User: The target is a CENP-V/GFA domain-containing protein from Rhodobacterales: MSDMIQGRCHCGMVTFEVSRPEFAVRCNCSICRRYAATWAHCPPNEGRILTGEDHVTSYSWGDHLIDFHACKTCGCVTHWGPGSAADQDRFAVNLNMADPAALHGLRIRRFDGAESWEFLD

The starting binder is a nanobody: ELQLVESGGGLVQAGGSLTVSCAASGFTFSNPLSGWSRQAPGKERELVAGIHSDGRTLYADTVKGRFTISRDNAKNTLYLQMNSLKPEDTAMYYCARMLFEGLGWEFAAYWGQGTQVTVSG

Backbone model:
């Protein structure tokens, strides 16, 4: 039985459903600390953005391999996915959009993206 | 198209030196984080060295003091200078480019096909 986590931005316009990951990640790199995000990767065929894919503003920089998406209405950063230059389909969702009860028992690891590229725990 | 091509591998005696290089096309090494990993037969891929966009470097404990990562942004090329080589450094060496700094090595977006380094003795 797949263990699914549901999430939505504060206003409800952007929603997702993803398979429960083995762990979620909080990273301290420049963009991640500003978003204060809790990232979950999901298998591409076991998760998706259910509503509001066209209700986001998107941010990309550099060679545009990834886009970060935020709800146009409430500003919540809900997910990232392939940018305009990407030739791969990886994405992740921000589990801060899920009810805290849905995250019960989920391991959340801190990743040192700013310096060492190691998990701190 | 997005490509990474490693070169410079070969057979070298223990205690010797070797430099491997990685040419990129379709993106740059200057942003985001780039580096070298290796995989020995029967072992998992491991991080060897990395270089941040601002030039800060990091190294695995097993190679610290012996290996030096560098890049030439004008040639869009990443280098790994390997000194005091040991038989346990024998591995396929891959250069890699992350989607962004917030992903661990297992989530690297782009890998070359690798270059074999074999240390005899």
């Amino acid at each position: 039985m797949s263990d699914m986590i549901q999430g939505r931005c504060h206003c409800g316009m952007v929603t997702f459903e993803v398979s429960r990951p083995e762990f979620a990640v909080r990273c301290n790199c420049s963009i991640c600390r500003r978003y204060a995000a809790t990232w979950a990767h999901c298998p591409p065929n076991e998760g998706r953005i259910l509503t509001g894919e066209d209700h986001v503003t998107s941010y990309s920089w550099g060679d545009h391999l990834i886009d970060f998406h935020a709800c146009k209405t409430c500003g919540c950063v809900t997910h990232w996915g392939p940018g305009s230059a990407a030739d791969q389909d990886r994405f992740a969702v921000n589990l801060n959009m899920a009810d805290p009860a849905a995250l019960h028992g989920l391991r959340i690891r801190r990743f040192d993206g700013a310096e060492s590229w190691e998990f701190l725990d | 198209e997005l490509q990474l091509v490693e070169s410079g591998g070969g057979l070298v005696q223990a205690g010797g030196s070797l430099t491997v290089s990685c040419a990129a096309s379709g993106f740059t090494f200057s942003n985001p984080l780039s580096g070298w990993s290796r995989q020995a037969p029967g072992k998992e891929r491991e991080l060897v060295a990395g270089i941040h966009s601002d030039g800060r470097t990091l190294y695995a404990d097993t190679v610290k003091g012996r290996f030096t990562i560098s890049r030439d942004n004008a040639k869009n090329t990443l280098y790994l200078q390997m000194n005091s080589l040991k038989p346990e450094d024998t591995a396929m060496y891959y250069c890699a480019r992350m989607l962004f700094e917030g992903l661990g090595w297992e989530f690297a977006a782009y890998w070359g096909q690798g270059t074999q380094v074999t240390v005899s003795g």

Where do they meet?

Expert: The nanobody's CDR3 lies against target residues including I66, F68, W80 and R90, while CDR2 meets the target loop from A114 to W117. Numbering runs sequentially along each chain, with no antibody scheme. All structures and outcomes here are computed predictions, untested by experiment.

User: What does the replacement F100G do?

Expert: The prediction is essentially unchanged, and the starting design stays. Binder F100 rests against target C29, I31, C32, I66, F68 and W80, whereas glycine has no lasting partner. The contacts do not explain why this loss is tolerated.

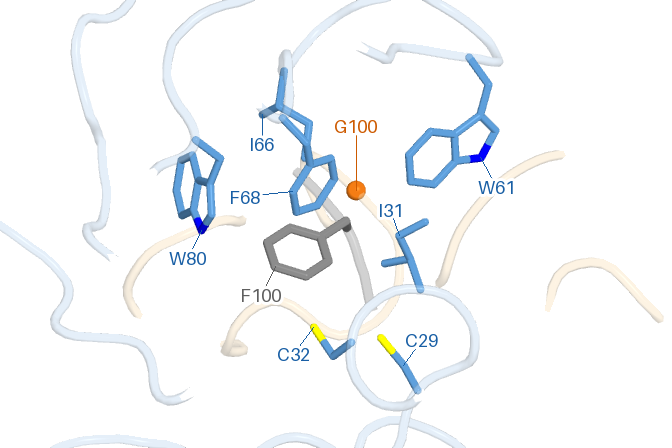
F100G, with the old side chain gray, the new orange and target residues, including I66, F68 and W80, blue. Only one of the repeated predictions is pictured each time, with dashes for its possible hydrogen bonds; the description keeps to bonds found in a majority of the models.

User: And H52K, in CDR2?

Expert: It comes out about level and is not kept. Histidine hydrogen-bonds to the target backbone at E115; lysine bonds at G113 and A114 instead. Both touch target W117, so one polar arrangement may substitute for the other.

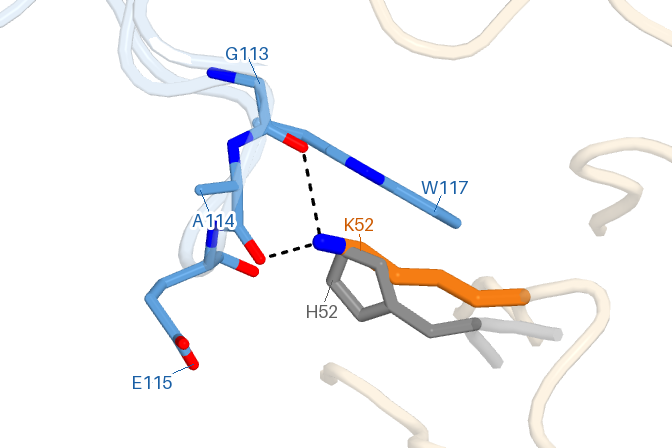
H52K beside target G113, A114, E115 and W117.

User: What about W105F, in CDR3?

Expert: The predicted effect is neutral, so tryptophan stays. Either ring leans on target W117, suggesting that a smaller aromatic can do the same job.

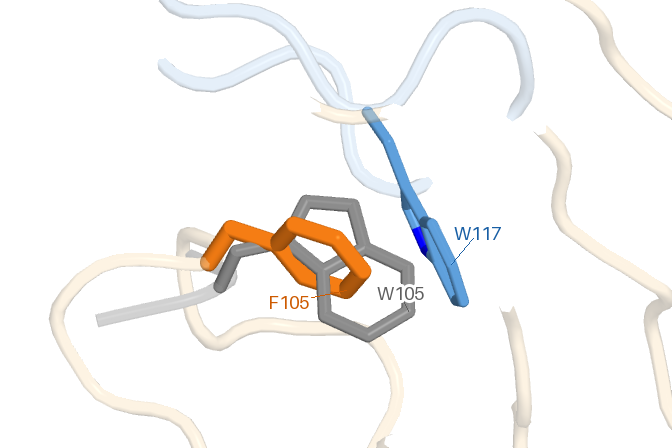
W105F beside target W117.

User: How does R56Y fare?

Expert: It comes out behind in the prediction. In CDR2, R56 forms a salt bridge with target E115 and a hydrogen bond to the backbone of target A114. Losing the positive charge plausibly hurts, but the variant cannot be placed reliably, so its contacts are unknown.

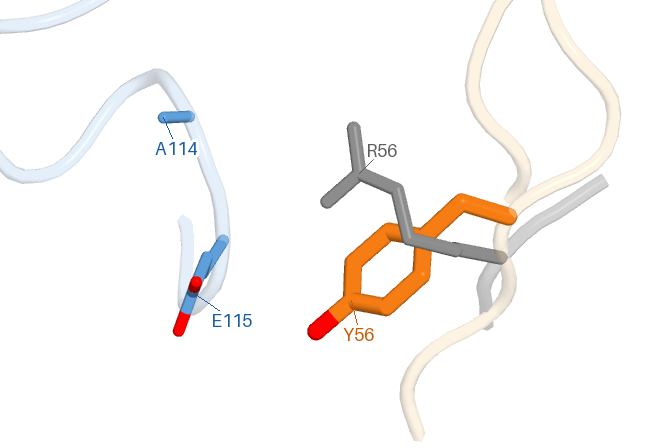
R56Y with target A114 and E115.

User: And E101M?

Expert: The predicted effect is negative. E101 in CDR3 touches target C29, and with methionine the complex has no dependable arrangement. That contact alone does not explain the preference for glutamate.

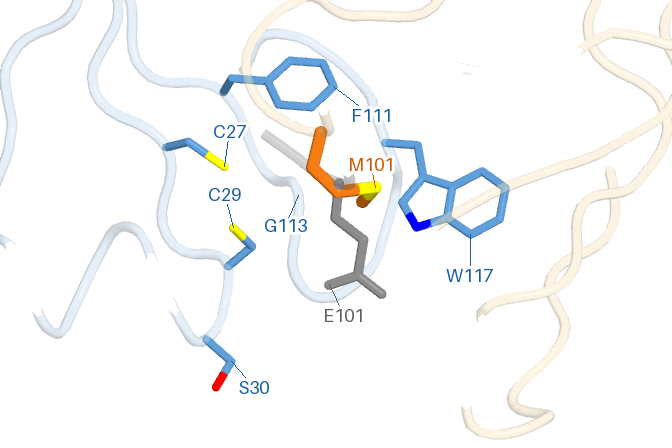
E101M with target C27, C29, F111 and G113.

User: What happens with L103E?

Expert: This step comes out ahead and becomes the best design so far. Leucine at this CDR3 position lies against target H41 and W80, while glutamate forms a salt bridge with target R90. Pairing opposite charges probably accounts for the gain. Elsewhere, binder M98 reaches target W117, and binder L2 adds a backbone hydrogen bond to target D87.

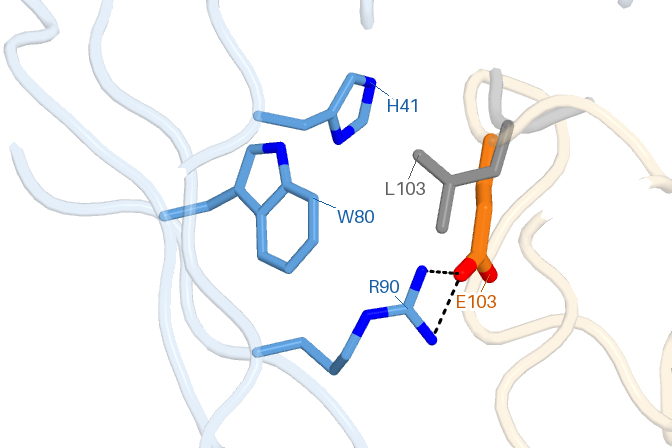
L103E among target H41, W80 and R90.

User: With E103 in place, what does F29S/S30R do?

Expert: The predicted effect is strongly positive, and both replacements are carried forward. Neither original CDR1 residue holds a contact with the target. Now the small, polar S29 touches target D63, while R30 has no steady partner. Binder W105, F107 and A109 also gain contacts with target F111, F119 and R90, respectively. CDR3 may therefore sit better, but neither replacement can be credited alone.

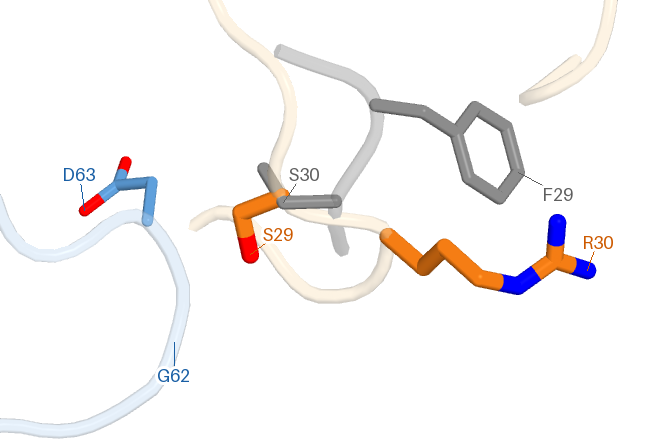
F29S/S30R near target G62 and D63, with the old binder laid onto the new pose.

User: What about G102A?

Expert: It falls behind the best design so far. G102 in CDR3 only grazes target V25, C27, C29, C32, W39 and H41. Alanine meets C27 and makes a backbone hydrogen bond to H41, but binder E103 loses its own bond to that histidine. Even a methyl group may disturb the loop.

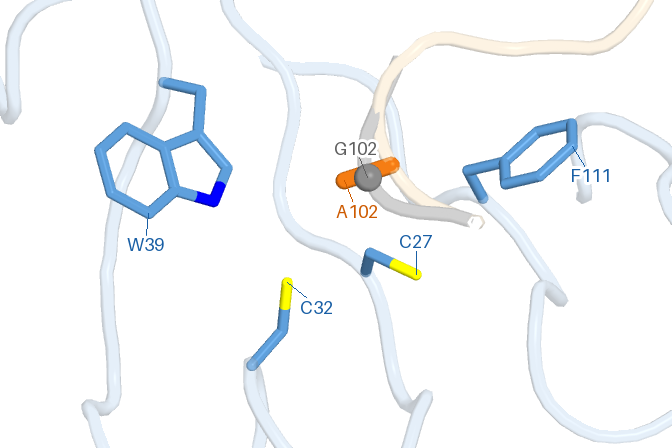
G102A among target C27, C32, W39 and F111.

User: And H52Y?

Expert: The predicted effect is strongly negative. Tyrosine bonds to the target backbone at G113 and E115, but lacks histidine's hydrogen bond to target W117, present in the best design so far. Binder R56 also loses its salt bridge with E115, perhaps because the larger ring displaces it.

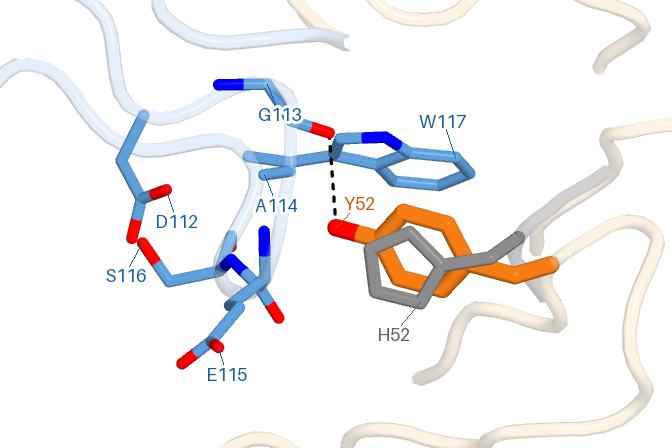
H52Y along the target loop from D112 to W117.

User: How does F107E/A108E do?

Expert: It comes out far behind. In CDR3, F107 nestles against target F23 and F119 and bonds through its backbone to target R90, which binder A108 only brushes. The variant's placement is uncertain. Losing the aromatic ring or adding adjacent negative charges could be responsible, and this step cannot separate them.

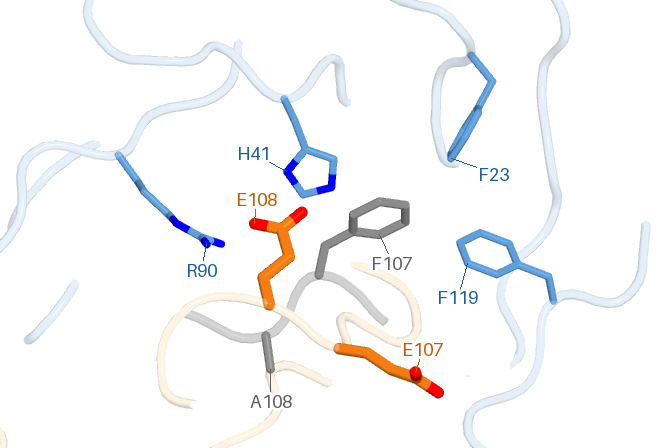
F107E/A108E laid onto the earlier design's pose, near target F23, H41, R90 and F119.

User: What about F100H/E103I?

Expert: This pair also lands far behind in the prediction. H100 keeps target I66 and F68 but loses I31, C32, W39 and W80. I103 touches target H41 and W80 but cannot form the salt bridge with R90. The earlier single replacements make that lost charge a reasonable suspect, though either change may contribute.

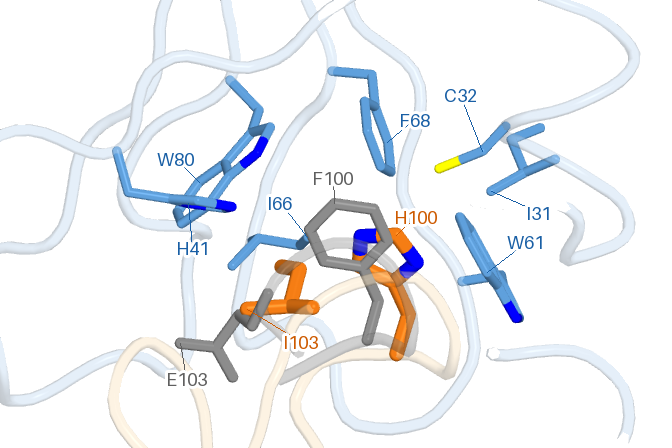
F100H/E103I with target I31, C32, H41, I66, F68 and W80.

User: And G102Y?

Expert: Its predicted effect is strongly negative. Tyrosine presses on target C29 and C32, which glycine only skims, while binder F100 loses target I31 and C32. Together with the alanine result, this suggests there is little room for a side chain.

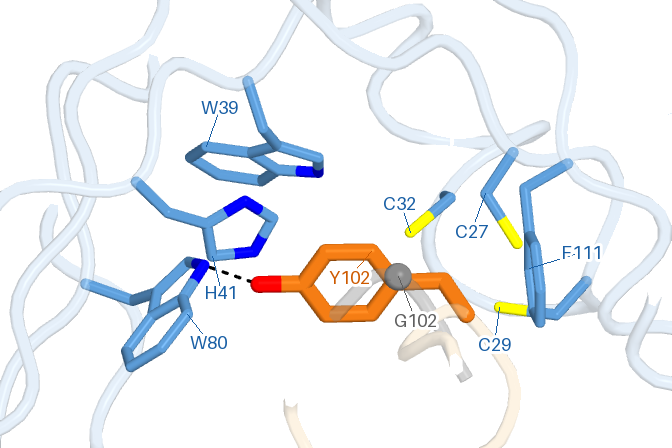
G102Y among target C27, C29, C32, W39 and H41.

User: What does L33W do?

Expert: It comes out far behind. L33 in CDR1 sits against target W117, and the variant has no trustworthy pose. Tryptophan may simply be too bulky there.

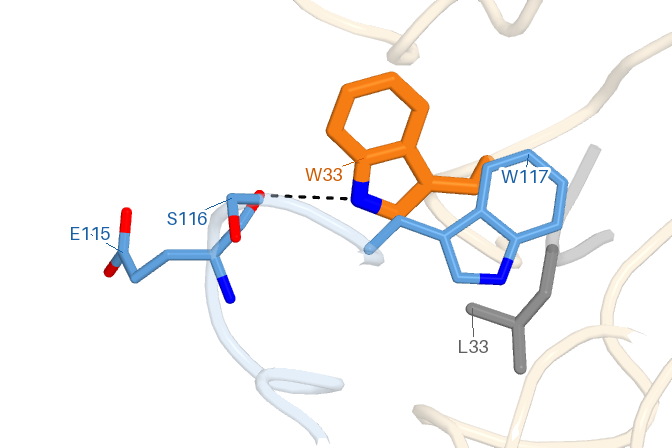
L33W with target E115, S116 and W117.

User: How about G104P?

Expert: The predicted effect is positive, and proline joins the best design so far. Glycine at this CDR3 position scarcely reaches target F111 and F119; proline fits against both, plus V25 and H41. Its compact ring probably fills a largely hydrophobic space and may stiffen the loop. The gain comes despite binder E103 losing its backbone hydrogen bond to target H41.

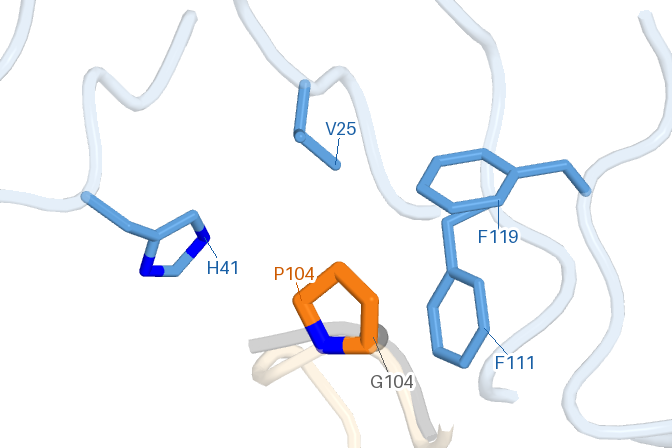
G104P among target V25, H41, F111 and F119.

User: What happens with H52F?

Expert: It finishes far behind in the prediction. Phenylalanine touches target A114, E115 and W117 but cannot make histidine's hydrogen bonds. As with tyrosine, the salt bridge from binder R56 to target E115 disappears. Lysine, tolerated in the starting design, preserves that bridge, so the larger rings may be upsetting their neighbor.

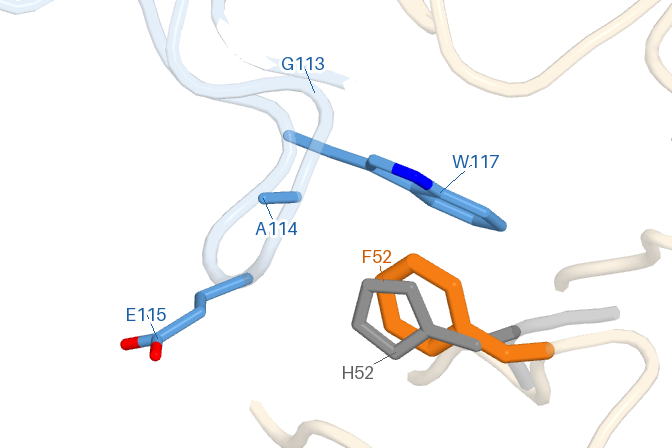
H52F beside target G113, A114, E115 and W117.

User: And S29H/W105V?

Expert: The predicted effect is negative. Histidine loses serine's contact with target D63, and valine only brushes target F111 and W117, where tryptophan rests firmly on W117. Both positions give something up, so the cost cannot be assigned to either.

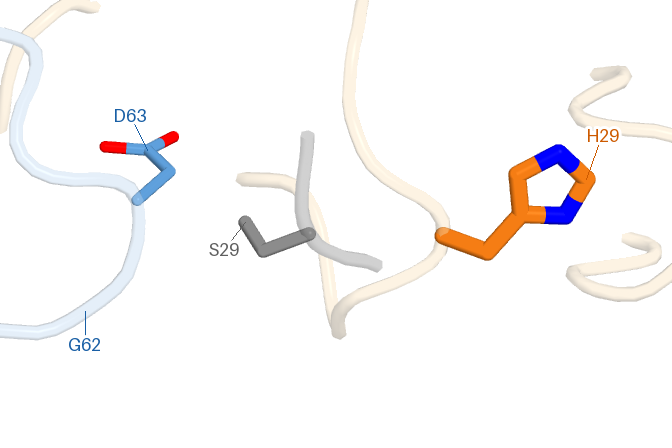
S29H near target G62 and D63.

User: What about W105Y?

Expert: The prediction hardly moves, and tryptophan stays. Tyrosine keeps the contact with target W117, as phenylalanine does, suggesting that several aromatic rings serve here.

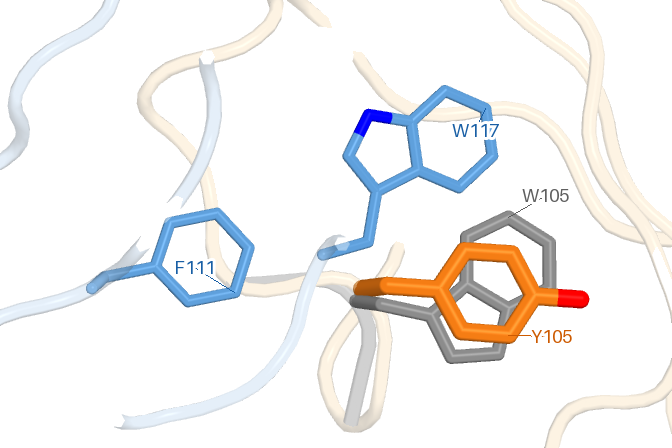
W105Y beside target F111 and W117.

User: Which design is best overall?

Expert: The one carrying F29S/S30R/L103E/G104P, which comes out far ahead of the start and has a confidently predicted interface: ELQLVESGGGLVQAGGSLTVSCAASGFTSRNPLSGWSRQAPGKERELVAGIHSDGRTLYADTVKGRFTISRDNAKNTLYLQMNSLKPEDTAMYYCARMLFEGEPWEFAAYWGQGTQVTVSG

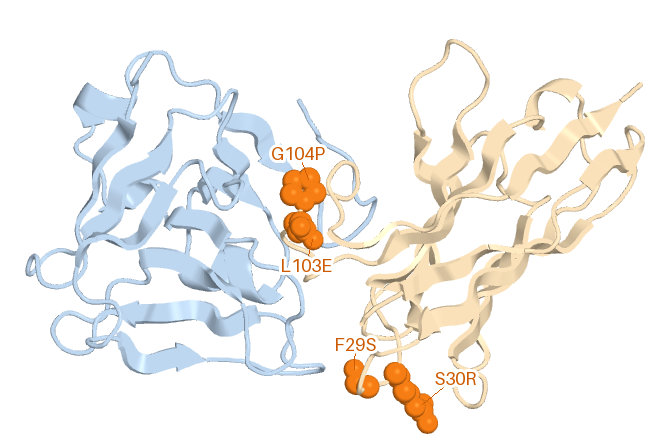
The whole final complex, with the target pale blue, the binder pale orange and side chains that differ from the start as orange spheres.

User: What does this target want from a binder?

Expert: In CDR3, the predictions favor glutamate at 103 facing target R90, proline at 104 against target V25, H41, F111 and F119, and glycine at 102. An aromatic at 105 suits target W117. Binder L99 and F100 cover the hydrophobic patch around target I66 and W80, although F100 is dispensable in the starting design.

In CDR2, they favor histidine at 52, with lysine tolerated, and arginine at 56 paired with target E115. In CDR1, they favor S29 and R30 together, with the serine beside target D63, and leucine at 33.

They argue against a side chain at binder position 102, phenylalanine or tyrosine at 52, tryptophan at 33, tyrosine at 56 and methionine at 101. The pairs F107E/A108E, F100H/E103I and S29H/W105V are also disfavored, though only as combinations.